The target is a phage protein from Zooshikellaceae.

Target sequence: MSEQKYTLTINDQELTFVITVENFNYFVGGVNQKNKLSMAHNFCMQTVVENDKDALKALLKLPSVSIQIAEALIEAYVPQVNIMVKPVPTTASN

Starting binder sequence: DEEAALSASERLRQLIIALARTQQRALQRYYRENAARGGFSPEDISFYRFMMRILERIIAADDDD

Modelled complex:
Amino acid sequence: MSEQKYTLTINDQELTFVITVENFNYFVGGVNQKNKLSMAHNFCMQTVVENDKDALKALLKLPSVSIQIAEALIEAYVPQVNIMVKPVPTTASN
Amino acid sequence: DEEAALSASERLRQLIIALARTQQRALQRYYRENAARGGFSPEDISFYRFMMRILERIIAADDDD
């Protein structure tokens, strides 16, 4: 599975998230207008690194923040989906 | 075994693209069925546009080949 790390600056705080193709597919394939807030919340909490969980919980007291974070991470990951078709072995992607 | 690794990677890619096509159609259908009734907030419309942009980028990667 291709894991990618992203660091977002939110209210002058840096939070780091690790996205896998599994997280990506689950969110993109399952999200809709009725469940988007719960899906975004879970996506953020499942992907944030342990050291940043408490800071994230504080930010997510505003539910719309989860949507904004999830959108940023999903958009950042899309190029990795396109890269997966290359046969070149990739040991790591920073 | 390079050929096996390429085949597995290609199958994963095709599954992702198929998922994106199915999801795009589902979200578009829901939008068409509900937009005429004024059921969407500006935030709902923004989310819809975001999802269409993401799904089109995934699908279009297949079409460029």
């Amino acid at each position: 599975m291709s894991e990618q790390k992203y660091t977002l600056t939110i209210n002058d705080q840096e939070l780091t998230f690790v996205i896998t193709v599994e997280n990506f597919n689950y969110f993109v394939g399952g999200v809709n207008q009725k469940n988007k807030l719960s899906m975004a919340h879970n996506f953020c909490m499942q992907t944030v690194v342990e050291n940043d969980k408490d800071a994230l919980k504080a930010l997510l007291k505003l539910p719309s923040v989860s949507i904004q974070i999830a959108e940023a991470l999903i958009e950042a990951y899309v190029p990795q989906v396109n890269i997966m078709v290359k046969p070149v072995p990739t040991t790591a992607s920073n | 075994d390079e050929e096996a690794a390429l085949s597995a990677s290609e199958r994963l890619r095709q599954l992702i693209i198929a998922l994106a096509r199915t999801q795009q159609r589902a979200l578009q259908r829901y939008y068409r069925e509900n937009a005429a009734r004024g059921g969407f907030s500006p935030e709902d419309i923004s989310f819809y546009r975001f999802m269409m942009r993401i799904l089109e980028r995934i699908i279009a990667a297949d079409d460029d080949d």

All structures and effects described here come from computation, and none was measured in an experiment.

## Design 1: Three charged residues

What happens when the binder takes E43F, D44P and R57M? Its E43 grazes target K36, D44 forms a salt bridge with K36 and a backbone hydrogen bond with target Q33, and R57 pairs with target E75 while resting on V78.

Predicted binding is sharply reduced, and no reliable complex emerges. Losing both salt bridges is a plausible cause, as is placing proline in the second helix.

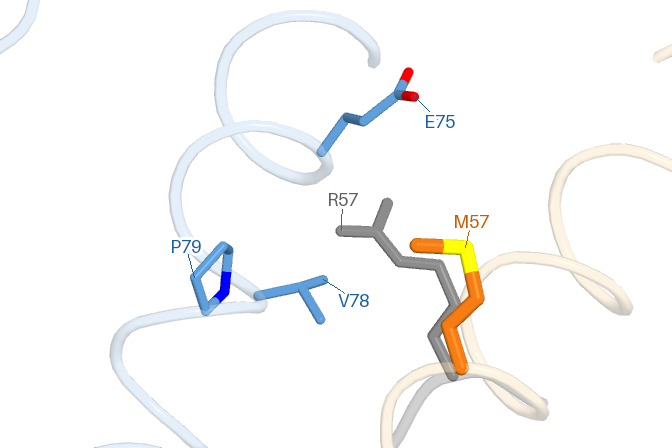
R57M laid onto the parent's pose, with the old side chain gray, the new one orange and target E75, V78 and P79 blue. Dashes in these pictures mark polar contacts in a single prediction; some don't hold up in repeat predictions, and the text doesn't count them.

## Design 2: Opposite three valines

How do R13E, I16F and L55Y fare? In the parent sequence, R13 lies against target V85, I16 meets target V81, and L55 just reaches target V28.

This design comes out far behind in the prediction, without a dependable binding mode. The charge reversal or either bulky ring could be responsible.

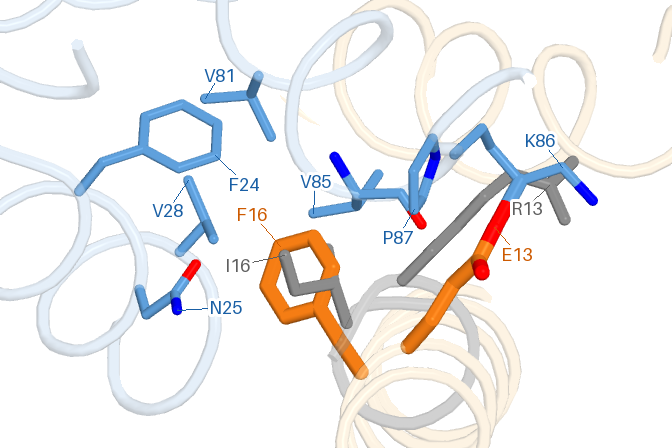
I16F and R13E near target F24, N25, V81 and V85.

## Design 3: Arginine in each helix

Binder L6 brushes target V85, L27 rests on target N32, and M51 covers target V28 and V31. What follows from L6A, L27R and M51R?

The set is predicted to be strongly deleterious, leaving the binder's placement uncertain. M51R is a reasonable suspect, since two valines offer nothing to compensate a buried charge.

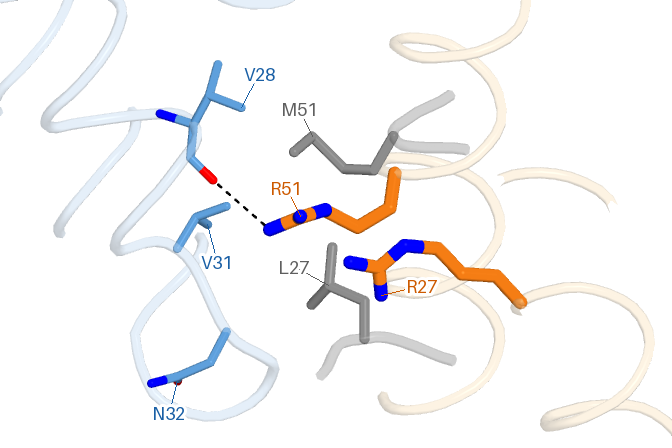
M51R and L27R with target V28, V31 and N32.

## Design 4: Around target V28

What should we expect of Q23H, L55P and R57K? Binder Q23 hydrogen-bonds to the target backbone at V28 and V31, L55 skims V28, and R57 contacts target E75 and V78.

Predicted binding falls steeply, with no trustworthy structure to inspect. Proline lacks the amide hydrogen that helps hold a helix together, and histidine may not reproduce glutamine's bonding geometry.

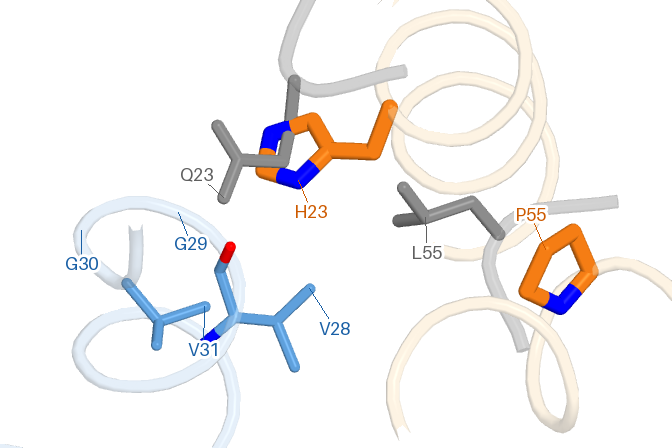
Q23H and L55P beside target V28, G29 and V31.

## Design 5: One ring in, one out

Binder L12 lightly touches target M84, R13 meets target V85, and F47 spreads across target V31, N32, Q33 and K36. Where do L12F, R13Q and F47V leave the design?

They leave it far behind in the prediction, lacking a well-defined complex. Valine is probably too short to cover the surface beneath F47, although the other edits may contribute.

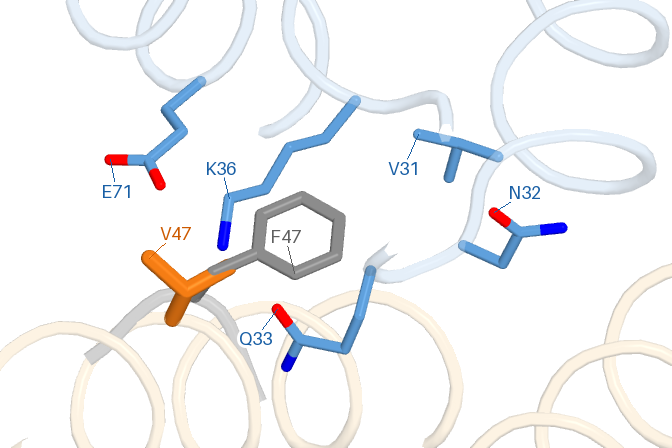
F47V laid onto the parent's pose, with target V31, N32, Q33 and K36.

## Design 6: Tyrosine, valine and histidine

What do R13Y, L27V and E43H do together? The original side chains touch target V85, N32 and, faintly, K36, respectively.

Predicted binding is greatly reduced, and the new contacts cannot be assigned. Valine is shorter than leucine and less comfortable in a helix, but that is only one possible explanation.

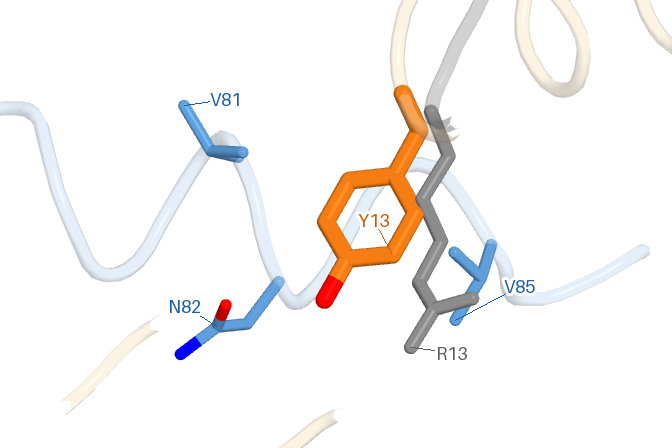
R13Y overlaid on the parent's pose near target V81, N82 and V85.

## Design 7: Along the second helix

Binder I54 nestles among target I74, E75 and V78, L55 grazes target V28, and R57 forms a salt bridge with E75. How will I54V, L55V and R57D compare?

The combination is predicted to be highly deleterious and yields no convincing arrangement. Aspartate would likely repel target E75, while the two valines offer less nonpolar surface to bury.

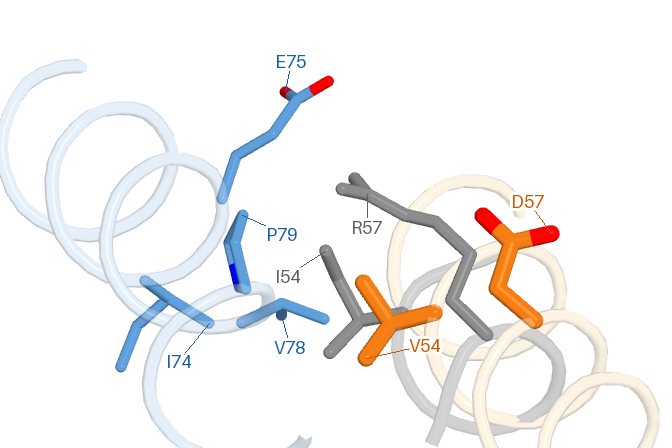
I54V and R57D laid onto the parent's pose, with target I74, E75 and V78.

## Design 8: Moving a positive charge

What comes of R53A, L55M and A61K? Binder R53 also forms a salt bridge with target E75, L55 sits at the edge of target V28, and A61 touches target N82.

The design comes out far behind in the prediction, even though M55 settles onto target V28 and K61 reaches target N82 and V85. A53 makes no lasting contact, and binder I54 loses its contact with E75. The added packing apparently cannot make up for what is lost around that glutamate.

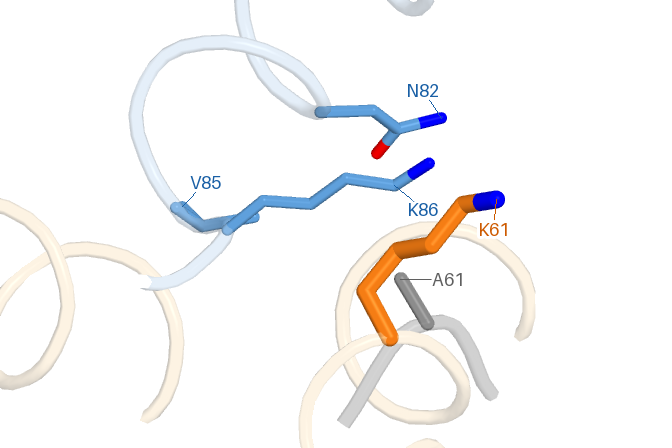
A61K with target N82, V85 and K86.

## Design 9: Along the first helix

Binder R13 and I16 lie on target V85 and V81, respectively, while binder Y31 has no regular partner. What is the effect of R13L, I16L and Y31F?

Predicted binding is reduced. L13 still meets target V85, but L16 only skims target F24, N25 and V81. Leucine and isoleucine are the same size, so branching may matter here, though the lost charge at position 13 could also count.

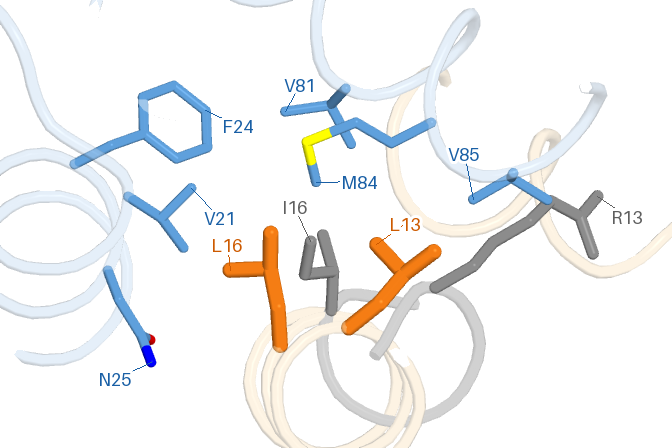
I16L and R13L among target F24, N25, V81 and V85.

## Design 10: Arginine, lysine and valine

How does the binder respond to L6R, R13K and I58V? Its L6 brushes target V85, R13 rests against that same valine, and I58 contacts target F24.

Predicted binding is essentially unchanged, and the parent sequence stays. R6 finds no stable partner, K13 keeps the target V85 contact and hydrogen-bonds to its backbone, and V58 touches target F24 and V81. The latter two edits preserve charge and hydrophobic character, which probably explains the tolerance.

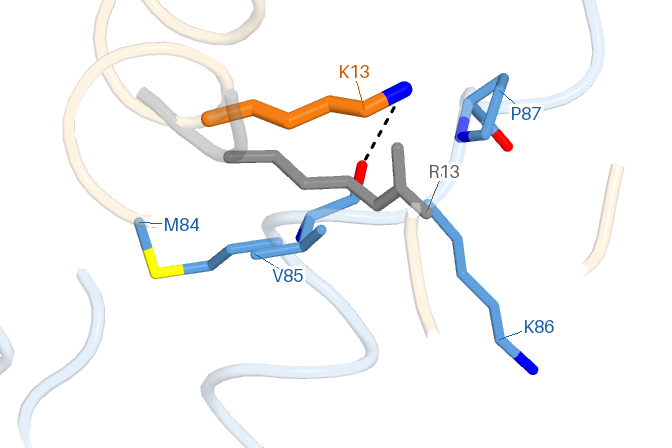
R13K beside target M84, V85 and K86.

## Design 11: Redistributing charge

Binder E43 just reaches target K36, F47 covers target V31 through Q33 as well as K36, and R57 engages target E75 and V78. What about E43Q, F47D and R57V?

These are predicted to be strongly deleterious, with no reliable placement of the binder. A small, charged aspartate is probably a poor substitute for a broad ring, and valine cannot form the salt bridge.

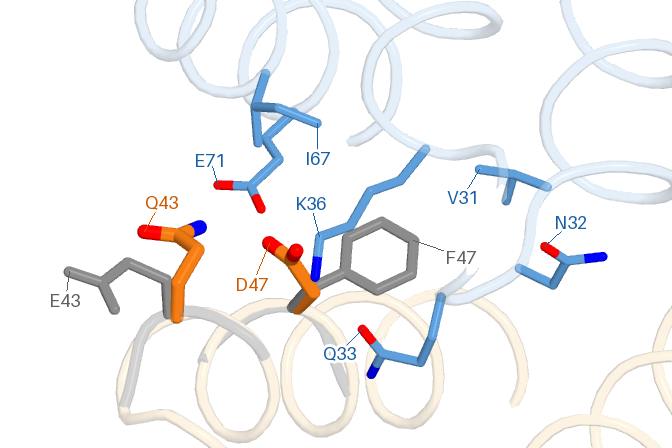
F47D and E43Q overlaid on the parent's pose, with target V31, Q33 and K36.

## Design 12: Small nonpolar side chains

Which way do L27A, I58V and A61V move the prediction? The old residues contact target N32, F24 and N82, in that order.

This design comes out behind. V58 retains target F24, but neither A27 nor V61 holds a contact, and binder I16 and M51 lose target V81 and V28, respectively. Since I58V appeared in a neutral design, positions 27 and 61 are the likelier causes.

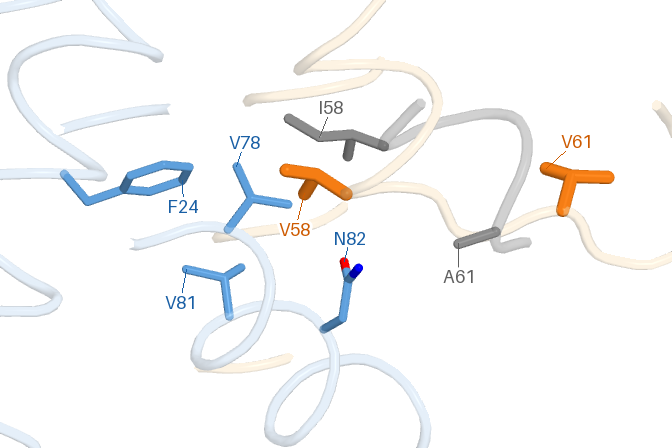
I58V and A61V with target F24, V81 and N82.

## Design 13: Two large aromatics

Binder S9 grazes target M84 and V85, I16 sits on target V81, and L55 lightly meets target V28. What do S9V, I16W and L55Y bring?

Predicted binding is greatly reduced. Yet W16 spans target V21, N25, V81, M84 and V85 and hydrogen-bonds to N25, while Y55 lies on target V28 and bonds to its backbone. V9 remains marginal. These contacts do not explain the result, a reminder that touching more of the target guarantees nothing.

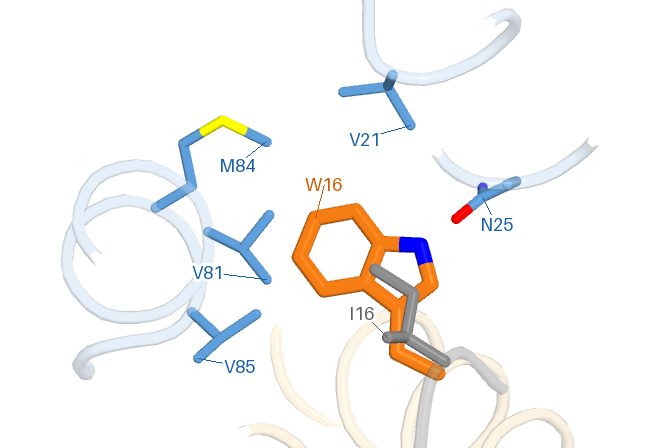
I16W among target V21, N25, V81, M84 and V85.

## Design 14: Near both ends

What happens with A8P, A61L and D65Q? Binder A61 touches target N82, whereas A8 and D65 have no consistent contact with the target.

Predicted binding is improved, and this design becomes the parent sequence, carrying all three edits forward. L61 reaches target V81 as well as N82, Q65 brushes target K86, and P8 stays off the interface. Leucine's added hydrophobic contact is the most visible explanation, although its contribution is not isolated.

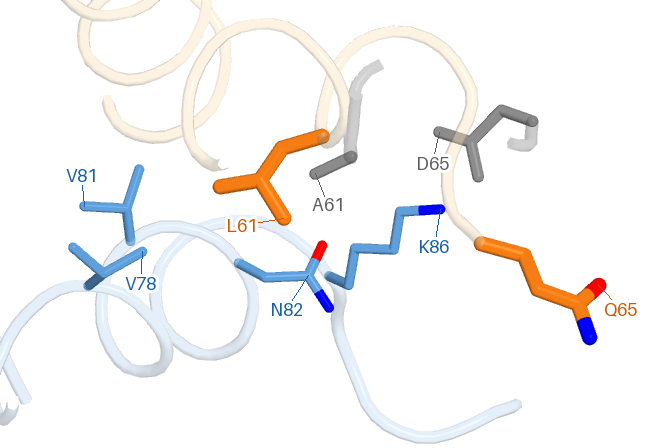
A61L and D65Q with target V81, N82 and K86.

## Design 15: Glutamate, proline and valine

Binder R13 meets target V85, F50 lies across target E71 and I74, and I58 touches target F24. How do R13E, F50P and I58V compare with the new parent sequence?

They come out far behind in the prediction, and no credible complex forms. F50P removes a ring and may distort the second helix. R13E has now appeared in two large setbacks, though never alone.

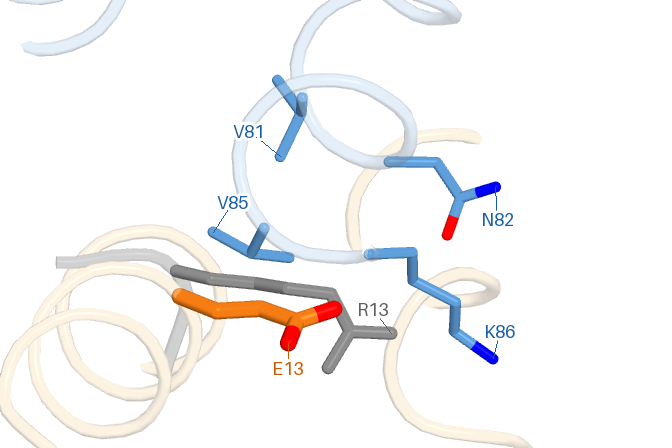
R13E laid onto the parent's pose near target N82, V85 and K86.

## Design 16: A more positive second helix

What should D44N, I54R and I58V do? Binder D44 bonds to target Q33 and K36, I54 fits against target I74, E75 and V78, and I58 meets target F24.

The edits are predicted to be severely deleterious, leaving the binding mode unresolved. Although target E75 is nearby, arginine probably fits poorly between the nonpolar I74 and V78. Asparagine also gives up the salt bridge to target K36.

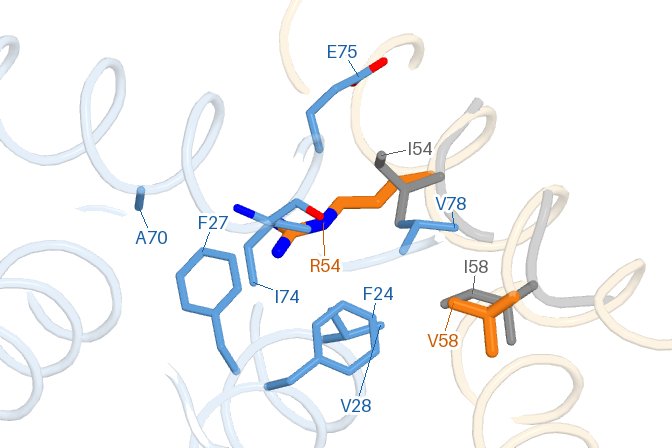
I54R and I58V overlaid on the parent's pose, with target F24, I74, E75 and V78.

## Design 17: Two charges and a leucine

Binder S9 skims target M84 and V85, E10 just reaches V85, and F50 rests on target E71 and I74. Where do S9E, E10R and F50L lead?

Predicted binding drops sharply. E9 makes fuller contact with target M84 and V85 and R10 stays peripheral, but L50 keeps only target E71. Binder M51 and I54 also lose target V28 and V78, respectively, suggesting that the ring at position 50 helps seat the second helix.

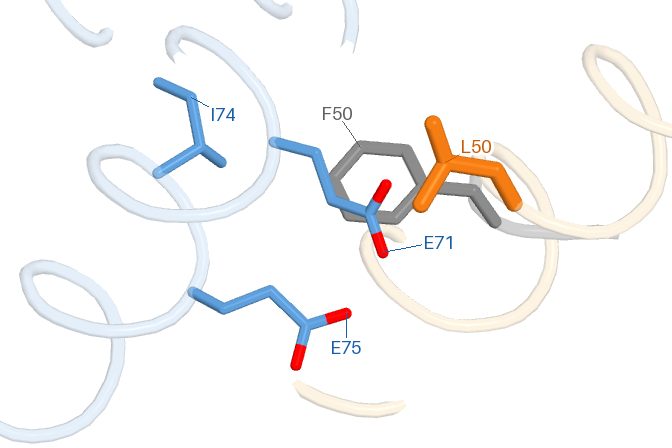
F50L beside target E71, I74 and E75.

## Design 18: Relocating an aromatic

How do E10R, L19Y and F47I fare? In the parent sequence, E10 grazes target V85, L19 lies over target G29, and F47 covers target V31, N32, Q33 and K36.

The prediction puts this design far behind, with no dependable structure. Isoleucine joins valine and aspartate as replacements for F47 found only in large setbacks. That points to a need for the ring, although each came with other edits.

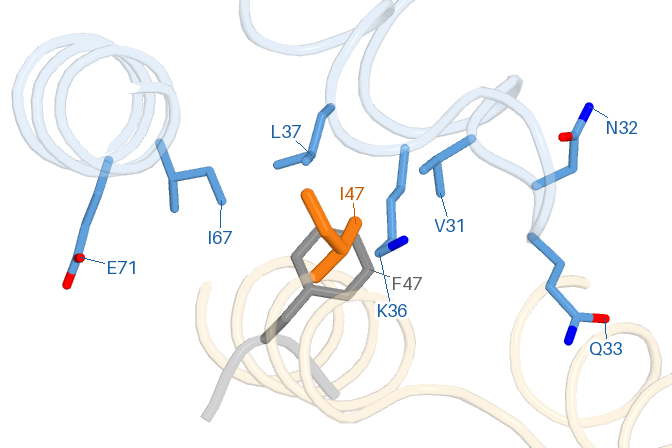
F47I with target V31, N32, Q33, K36 and I67.

## Design 19: Three leucines

Binder L19 contacts target G29, L27 rests on target N32, and L55 only brushes target V28. What results from L19M, L27F and L55F?

The combination is predicted to be beneficial, and all three edits are kept. M19 extends over target N25, V28 and G29, F27 covers target V31 and N32, and F55 sits against target V28. Binder F47 exchanges target N32 for I67, while binder F40 and F50 gain target Q33 and E75, respectively. Fuller nonpolar coverage around target V28 and V31 may explain the gain, but no single edit can claim it.

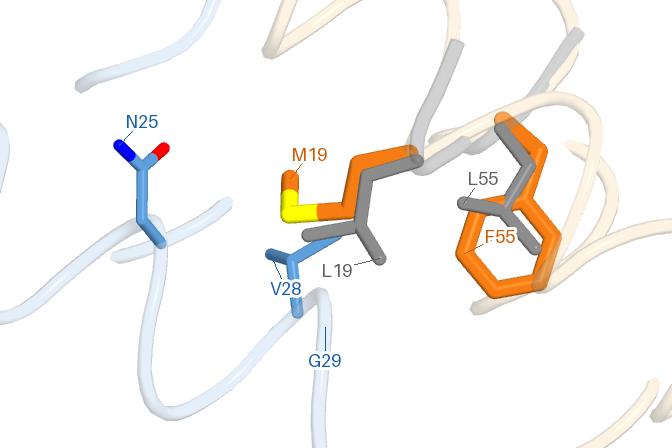
L19M and L55F with target N25, V28 and G29.

## What the target wants from a binder

The best design overall is design 19, which differs from the start by A8P, L19M, L27F, L55F, A61L and D65Q.

Final binder sequence: DEEAALSPSERLRQLIIAMARTQQRAFQRYYRENAARGGFSPEDISFYRFMMRIFERIIALDDDQ

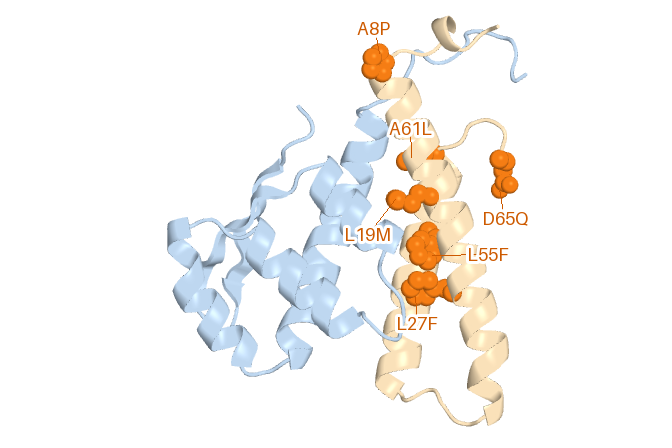
The final complex, with the target pale blue, the binder pale orange and the side chains that differ from the start as orange spheres.

The predictions favor two helices presenting a broad nonpolar face. On the second, they favor phenylalanines at 47 and 50, facing target V31, K36, I67 and I74, with hydrophobic M51 and I54 alongside and isoleucine or valine at 58 against target F24. On the first, they favor I16 against target V81 and arginine or lysine at 13 beside target V85. Binder M19, F27 and F55 are favored as a group, and L61 in the company of P8 and Q65.

The favored designs also keep their polar anchors: binder Q23 bonding to the target backbone at V28 and V31, acidic D44 pairing with target K36, and basic R53 and R57 pairing with target E75.

Because edits always came in sets, the cautions are inferences. The predictions argue against proline in the second helix, charges at binder positions 47, 51 and 54, shrinking the side chains at 27, 47 or 50, and removing the salt bridges. Bulk alone is not favored either, since designs with an aromatic at 16 and tyrosine at 55 fall far behind, even when their modelled contacts look extensive.